# Interface edits in a minibinder against an Acidobacteriota thioredoxin-like protein

The target is a thioredoxin-like fold domain-containing protein from Acidobacteriota.

Target sequence: MLLRKRVVAGLFALALSTPLMHAQFSGQSPRDNFRDTSILRPPAGSKVAIIVFEDLGCPACAKAHPYEQEVQKSTGATLVRYDFPLEGHIWTFDGAVAARYIQDKINPKLADQFRSDVFASQMQISNREDLHAYTDKWLKAHGQNPPFVMDPGGKLAAEVKADYDLGRRLNVEYTPTIVVVTKDHYQVISGTASLNFDPGNLQRATEAAVAQTKSAPAHAAAAKKTSAH

Starting minibinder: GSDDEEIEQYLEYFQYYMEALEELARSDDDDDDEERFEKIEERFQNFLRWMRRKGYDDLADEFDEEFRRFKRRFRRLRRRFRRRRRR

The predicted pose of the binder on its target:
């Protein structure tokens, strides 16, 4: 009998994923009730991101939207938007599908413009028919032909639902939920009614996060020893 | 706790609706201001319906009462503007 069996040298490597540390880069950061924080990380190629869970019919989201863009431009942080259409907003799921259609079939810049224009006009969109008419008019005004069927395979709706499900796993309960993230830390900017969105807080937290990711590791280690919890 | 946070969010939404209506009322221009008002009103009524589904019937009734007061004021102001334009 040959005793050459597989050496199950069981390095049972439990992948030890370190959960993100709640941090305070700068300014106020409320205690959060987040659960699965795995998505609170910058996308590949980015050191700092601003993550936003938003609803196109949410007035607070509309108010925050231009400041998010301003901070992105001034700091170079990556802006990551997740669709979180609230149950009470009867057209905003369709609006998110339309934005994704524009992103995928036309280009991302026009999709950003569409989202901005919907936020600016949201008080004039009251139902799904209004949203569809708005979208058709908007596409024509931007030199595009409205499609007969926007989402024939349901792929875009599935993407919107996937974003929503990510927000539910994180325990997003309010829009906008805005979080500044690095690979190891995150700071909440907005996500409860008790903490109003403050553009200055977003700006300062993002600037501090960018500065920290540029620092030498020894600099960052010293800062961690002195930082508040 | 979380009820207080939801109430603050509803107050913020209510304020946004009222601000949109105030901007409309101050507009010197527009033959379609009644259509714009009706769109904001439809959104507002959907918002109240959502609040009631969440169990905030009394607060929704308070917001509706404030809206109805504004609607009466808005209609008086727009009648005044129409008279001034025809003169």

All structures are computed, and each effect on binding reflects a model's assessment of the predicted interface rather than a measurement.

## Glu42Tyr

Glu42, in the binder's second helix, rests against target Ser126, hydrogen-bonds to Asn127 and lies near the like-charged Asp130. Replacing it with tyrosine is predicted to be deleterious, and the starting design remains the current lead. The candidate has no reliable pose. Tyrosine removes the charge repulsion, but its ring may be too bulky here.

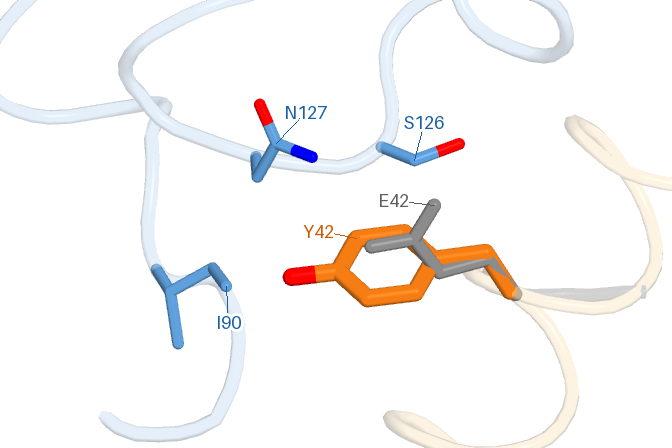
Glu42Tyr overlaid on the earlier pose near Ile90, Ser126 and Asn127, with the old side chain gray, the new one orange and target residues blue. Throughout, dashed lines are the polar contacts of just the one model drawn; the text counts only contacts that most of the models share.

## Glu8Val/Tyr17Glu/Glu42Asp

In the first helix, Glu8 lies against target Ala193 and Tyr17 against Met123, while Glu42 borders Ser126 and Asn127. The combination is expected to reduce affinity and is set aside. No dependable pose emerges. Plausibly, glutamate suits the methionine poorly and aspartate preserves the repulsion from Asp130, but the effects cannot be separated.

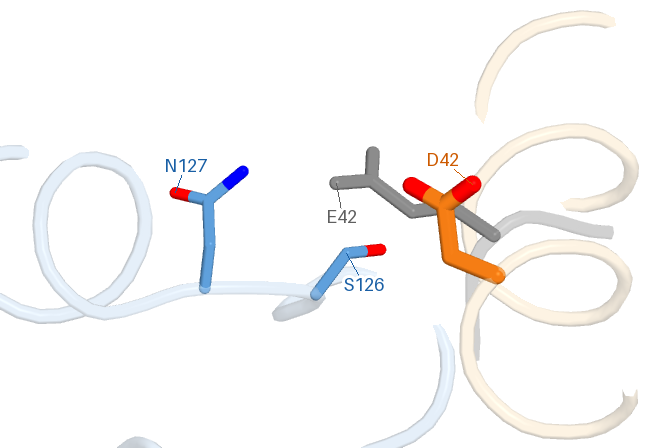
Glu42Asp overlaid on the earlier pose beside target Ser126 and Asn127.

## Tyr13Pro/Arg36Lys/Lys39Arg

Binder Tyr13 covers target Cys58 and Pro59. In the second helix, Arg36 and Lys39 both contact Gln124, and Lys39 adds a salt bridge to Asp130 and a backbone hydrogen bond to Ser126. This candidate is predicted to be deleterious and is dropped. Its placement is uncertain. The basic swaps conserve charge, so a helix-distorting proline is the natural suspect, although it is not tested alone.

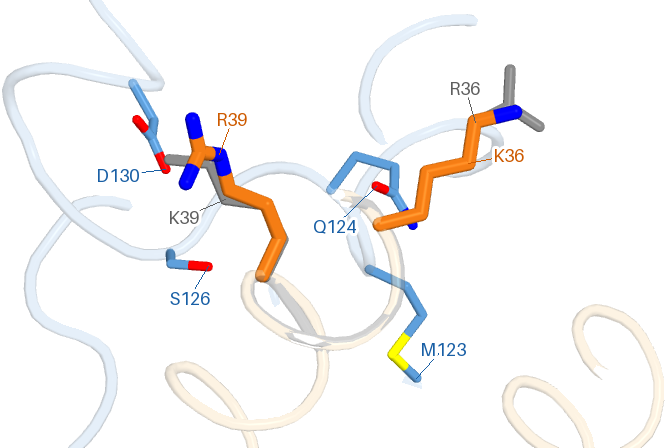
Lys39Arg and Arg36Lys overlaid on the earlier pose near target Met123, Gln124, Ser126 and Asp130.

## Glu5Tyr/Tyr16Val/Arg43Gln

Binder Glu5 contacts target Ala193, and Tyr16 lies across Pro59, Ala60 and Lys63. Arg43 hydrogen-bonds to the backbone of Gly57, Gln122 and Ile125. Reduced affinity is expected, so the current lead stands. The model cannot place the candidate with confidence. Valine offers less surface than tyrosine, and glutamine lacks arginine's reach and array of donors, but no single edit can be blamed.

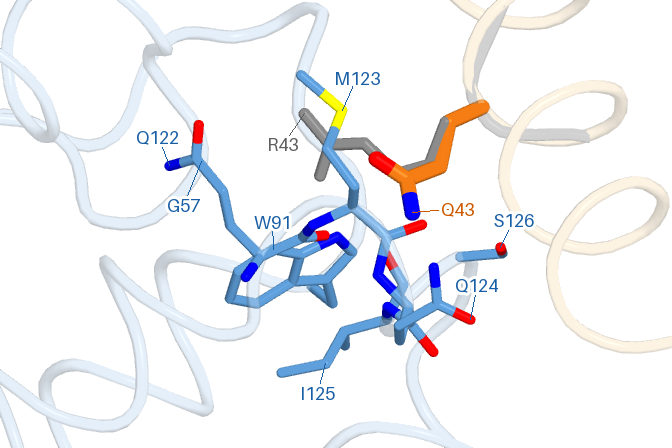
Arg43Gln overlaid on the earlier pose among target Gly57, Trp91 and Gln122 through Ser126.

## Tyr16Gln

Here binder Tyr16, the ring over target Pro59, Ala60 and Lys63, is changed alone. Glutamine is predicted to be deleterious and is not retained. Without a trustworthy pose the reason is inferred: a broad aromatic face probably covers proline and alanine better than a flexible amide does.

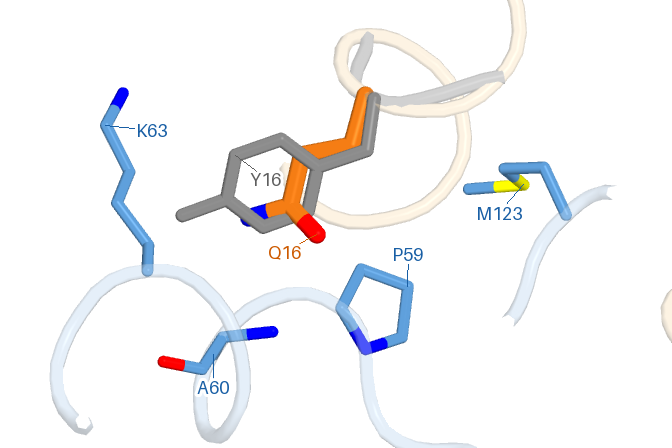
Tyr16Gln overlaid on the earlier pose near target Pro59, Ala60, Lys63 and Met123.

## Glu42Gly

This edit removes the binder side chain that meets target Ser126 and Asn127 close to Asp130. It is predicted to be beneficial, and the candidate becomes the current lead. Gly42 only grazes Ser126, and binder Lys39 loses its backbone hydrogen bond to that residue. Since tyrosine also removes the charge yet fares worse, the gain may require relief of both repulsion and crowding.

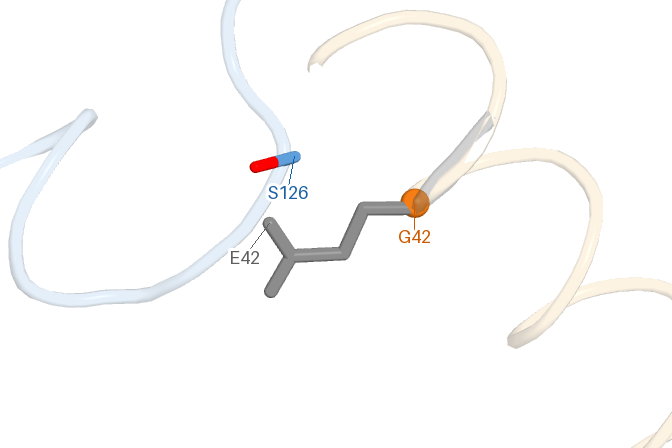
Glu42Gly beside target Ser126, with the old binder overlaid on the new pose.

## Ser2Phe

Ser2, at the start of the binder's first helix, makes no persistent target contact. Phenylalanine is expected to reduce affinity sharply and is not carried forward. The candidate lacks a credible pose, and no lost contact explains this. The ring may simply find no suitable surface in this arrangement.

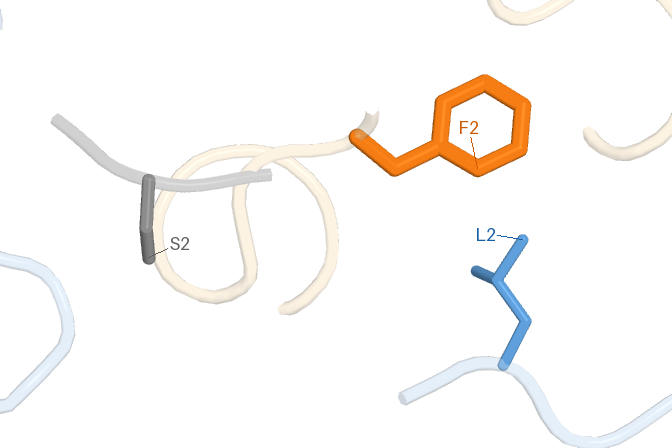
Ser2Phe overlaid on the earlier pose near target Leu2.

## Ile40Leu

Ile40, in the binder's second helix, sits against target Met123. Although conservative, the edit is predicted to be strongly deleterious, leaving the current lead in place. No reliable pose is found. Leucine is similarly hydrophobic but branches differently, which suggests that shape matters around the methionine.

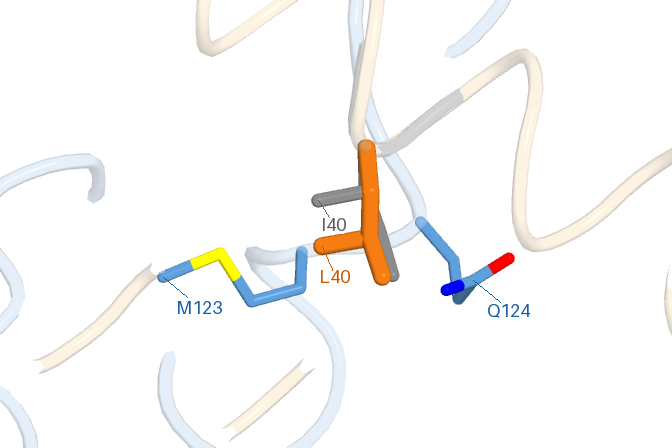
Ile40Leu overlaid on the earlier pose beside target Met123 and Gln124.

## Ala20Gly

Binder Ala20 contacts target Met123 from the first helix. A large loss of affinity is expected with glycine, and the edit is discarded. The binding geometry becomes uncertain. Deleting the methyl group may both remove a nonpolar contact and loosen the helix.

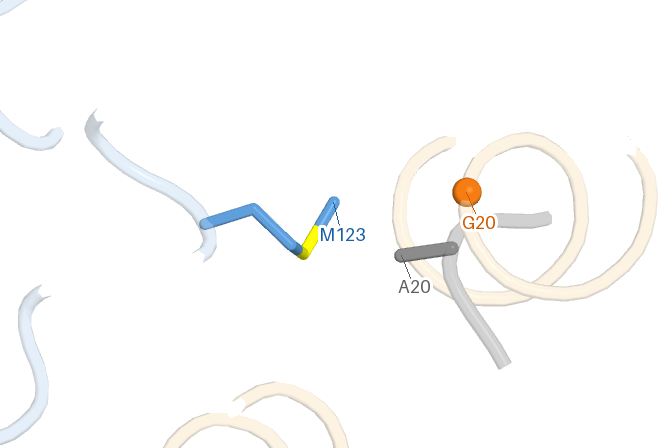
Ala20Gly beside target Met123.

## Glu6Lys/Leu11Asn/Glu62Tyr

Binder Glu6 brushes target Tyr174, and binder Leu11 brushes the target's own Leu11. Glu62, in the third helix, has no lasting contact. Together the edits are predicted to be highly deleterious, and none is kept. The pose is unresolved, and such marginal contacts do not explain the loss. Asparagine in place of leucine might weaken the binder's own packing.

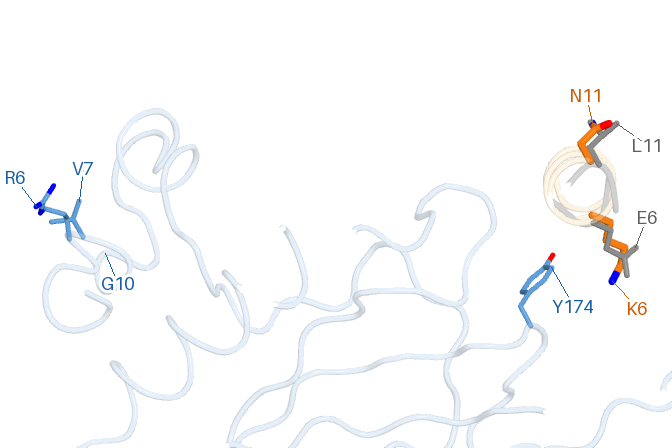
Leu11Asn and Glu6Lys with target Arg6, Val7, Gly10 and Tyr174.

## Glu66Ile

Glu66, in the binder's third helix, makes only glancing contact with target Val7. Isoleucine is expected to reduce affinity greatly, so the current lead is unchanged. The model settles on no convincing pose, and the original contact offers little explanation.

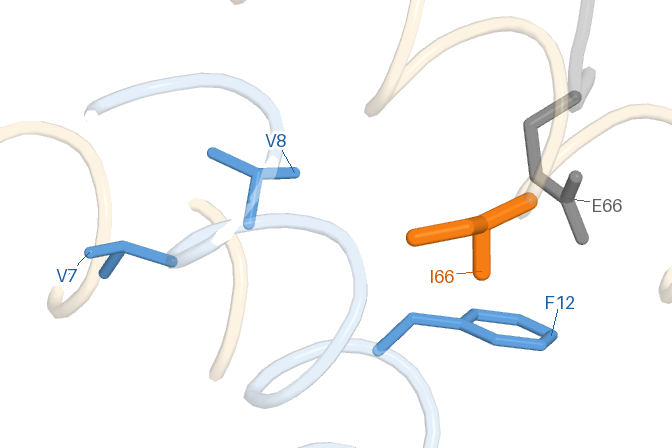
Glu66Ile near target Val7, Val8 and Phe12.

## Arg73Glu

Arg73, also in the third helix, has no consistent contact with the target. The charge reversal is expected to enhance affinity and joins Glu42Gly in the current lead. The pose shifts, but Glu73 likewise stays off the interface. The effect is presumably indirect, perhaps through the charge balance of this arginine-rich helix.

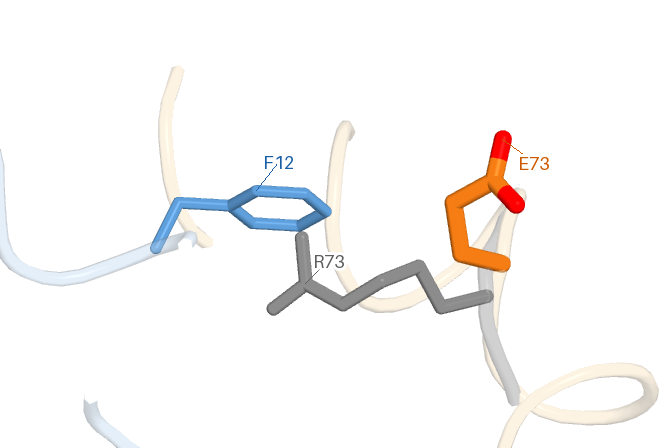
Arg73Glu with target Phe12, the old binder overlaid on the new pose.

## Phe63Leu

Binder Phe63 is another third-helix residue without a stable target contact. Leucine is predicted to be deleterious and is not adopted. It makes no steady contact either, but the pose moves, and binder Tyr13 gains packing against target Cys58 and a hydrogen bond to Thr175. These gains do not account for the outcome, which may reflect altered packing within the binder.

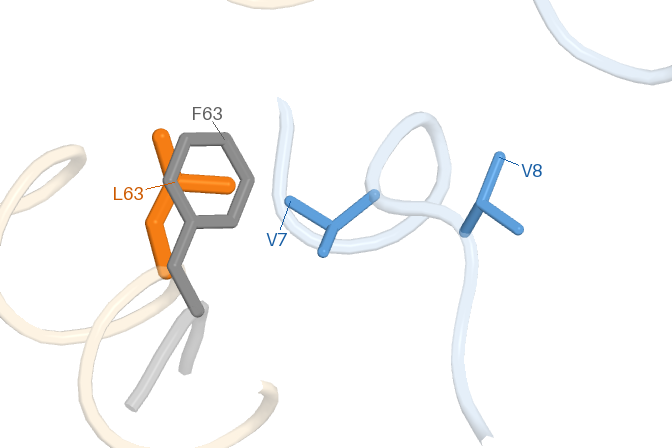
Phe63Leu with target Val7 and Val8.

## Tyr13Asp

In the current lead, binder Tyr13 rests on target Pro59 and His89. Aspartate is predicted to be beneficial and is carried forward. Asp13 keeps the Pro59 contact and hydrogen-bonds to His89.

As the pose shifts, binder Gln9 meets target Leu86 and Glu5 meets Glu173, while Glu6 approaches the like-charged Glu87. Binder Ala20 loses its packing against Met123, as does Arg43 against Gln122. A short hydrogen-bond acceptor may suit the histidine and let the first helix settle differently.

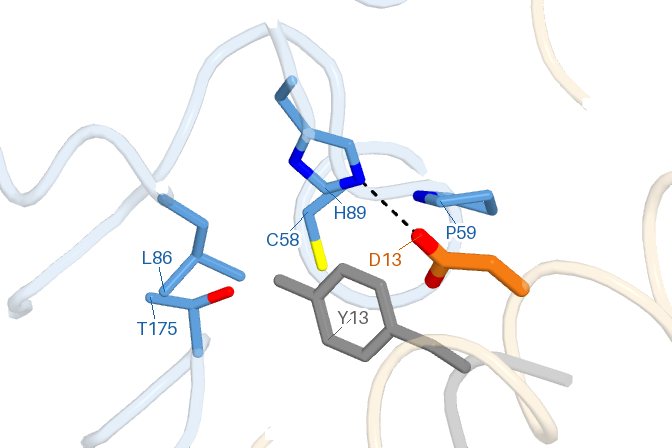
Tyr13Asp among target Cys58, Pro59, Leu86, His89 and Thr175.

## Ser2Phe/Glu5Ala/Glu8Gln

Binder Ser2 now skims target Arg168, Glu5 lies against the like-charged Glu173, and Glu8 grazes Ala193. The combination is expected to enhance affinity and becomes the current lead.

In a shifted pose, Phe2 nestles against target Phe84, Arg168 and Glu173. Ala5 retains the Glu173 contact without the repulsion, and Gln8 remains marginal. Both the aromatic packing and the lost charge could help, but neither is isolated. Ser2Phe fares far worse alone in an earlier background, so any value it has probably depends on the accompanying edits or the changed pose.

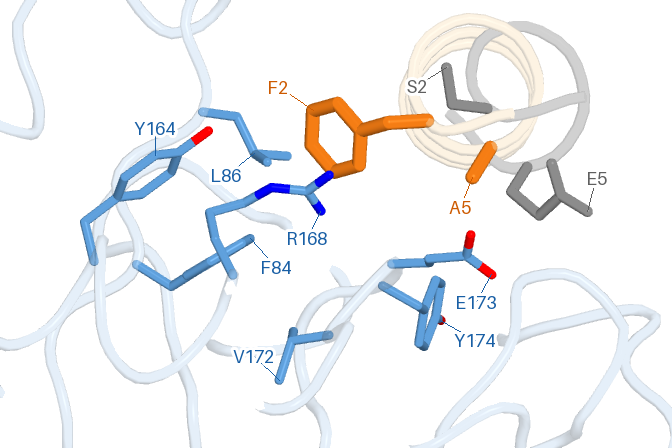
Ser2Phe and Glu5Ala near target Phe84, Leu86, Arg168, Glu173 and Tyr174.

## Tyr17Arg

Binder Tyr17 still lies against target Met123. Arginine is predicted to be severely deleterious, and the current lead is retained. No well-defined pose results. A charged side chain probably substitutes poorly for a ring against methionine, consistent with the earlier combination containing Tyr17Glu.

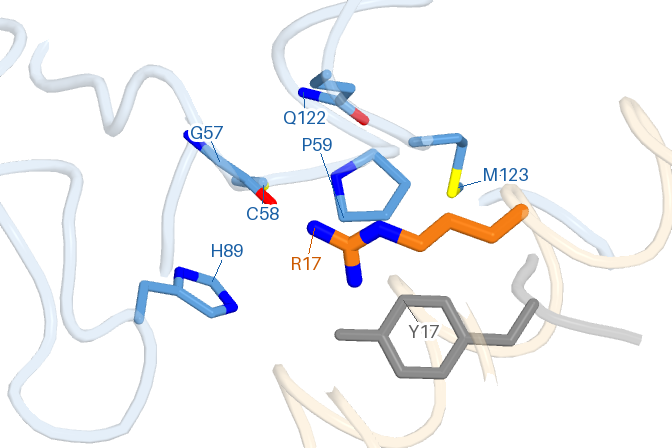
Tyr17Arg overlaid on the earlier pose near target Gly57, Pro59, His89, Gln122 and Met123.

## The resulting design

The best design carries Ser2Phe/Glu5Ala/Glu8Gln/Tyr13Asp/Glu42Gly/Arg73Glu. It is predicted to bind far better than the starting design, with a confidently modelled interface.

Final sequence: GFDDAEIQQYLEDFQYYMEALEELARSDDDDDDEERFEKIEGRFQNFLRWMRRKGYDDLADEFDEEFRRFKREFRRLRRRFRRRRRR

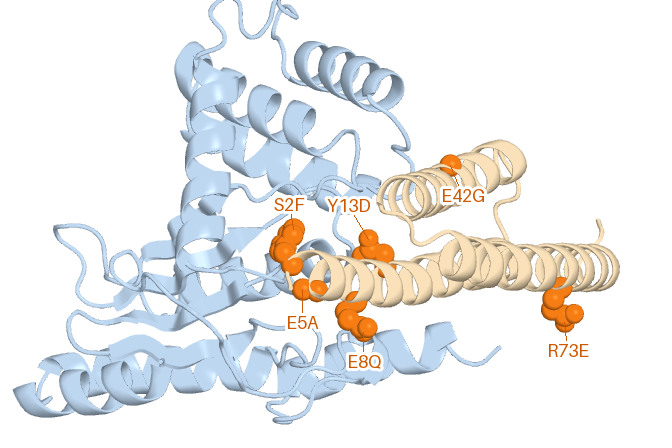
The final complex, with the target pale blue, the binder pale orange and side chains that differ from the start as orange spheres.

## What the predictions favor

The predictions favor closely fitted nonpolar packing around target Met123, supplied by binder Tyr17, Ile40 and Ala20, which regains this contact in the final model. They also favor an aromatic residue at binder position 16, over target Pro59, Ala60 and Lys63. Near Phe84 and Arg168 the best design places Phe2, with a small, uncharged Ala5 against Glu173, though these are supported only in combination.

Among polar contacts, a short acceptor at binder position 13 is favored for target His89. The final model also has binder Arg43 bonding to the backbone of Gly57, Gln122 and Ile125, and salt bridges from Lys39 to Asp130 and from Lys54 to Glu87. Binder Gln9, Tyr10 and Glu12 hydrogen-bond to target Thr175, Gly88 and Tyr174, respectively. None of these supporting residues is tested alone.

The predictions argue against charge at binder position 17, glutamine at 16, glycine at 20, leucine at 40, and bulk or acidity at 42, where glycine is preferred. The third helix also calls for care, since edits there change predicted affinity in either direction with little or no direct target contact.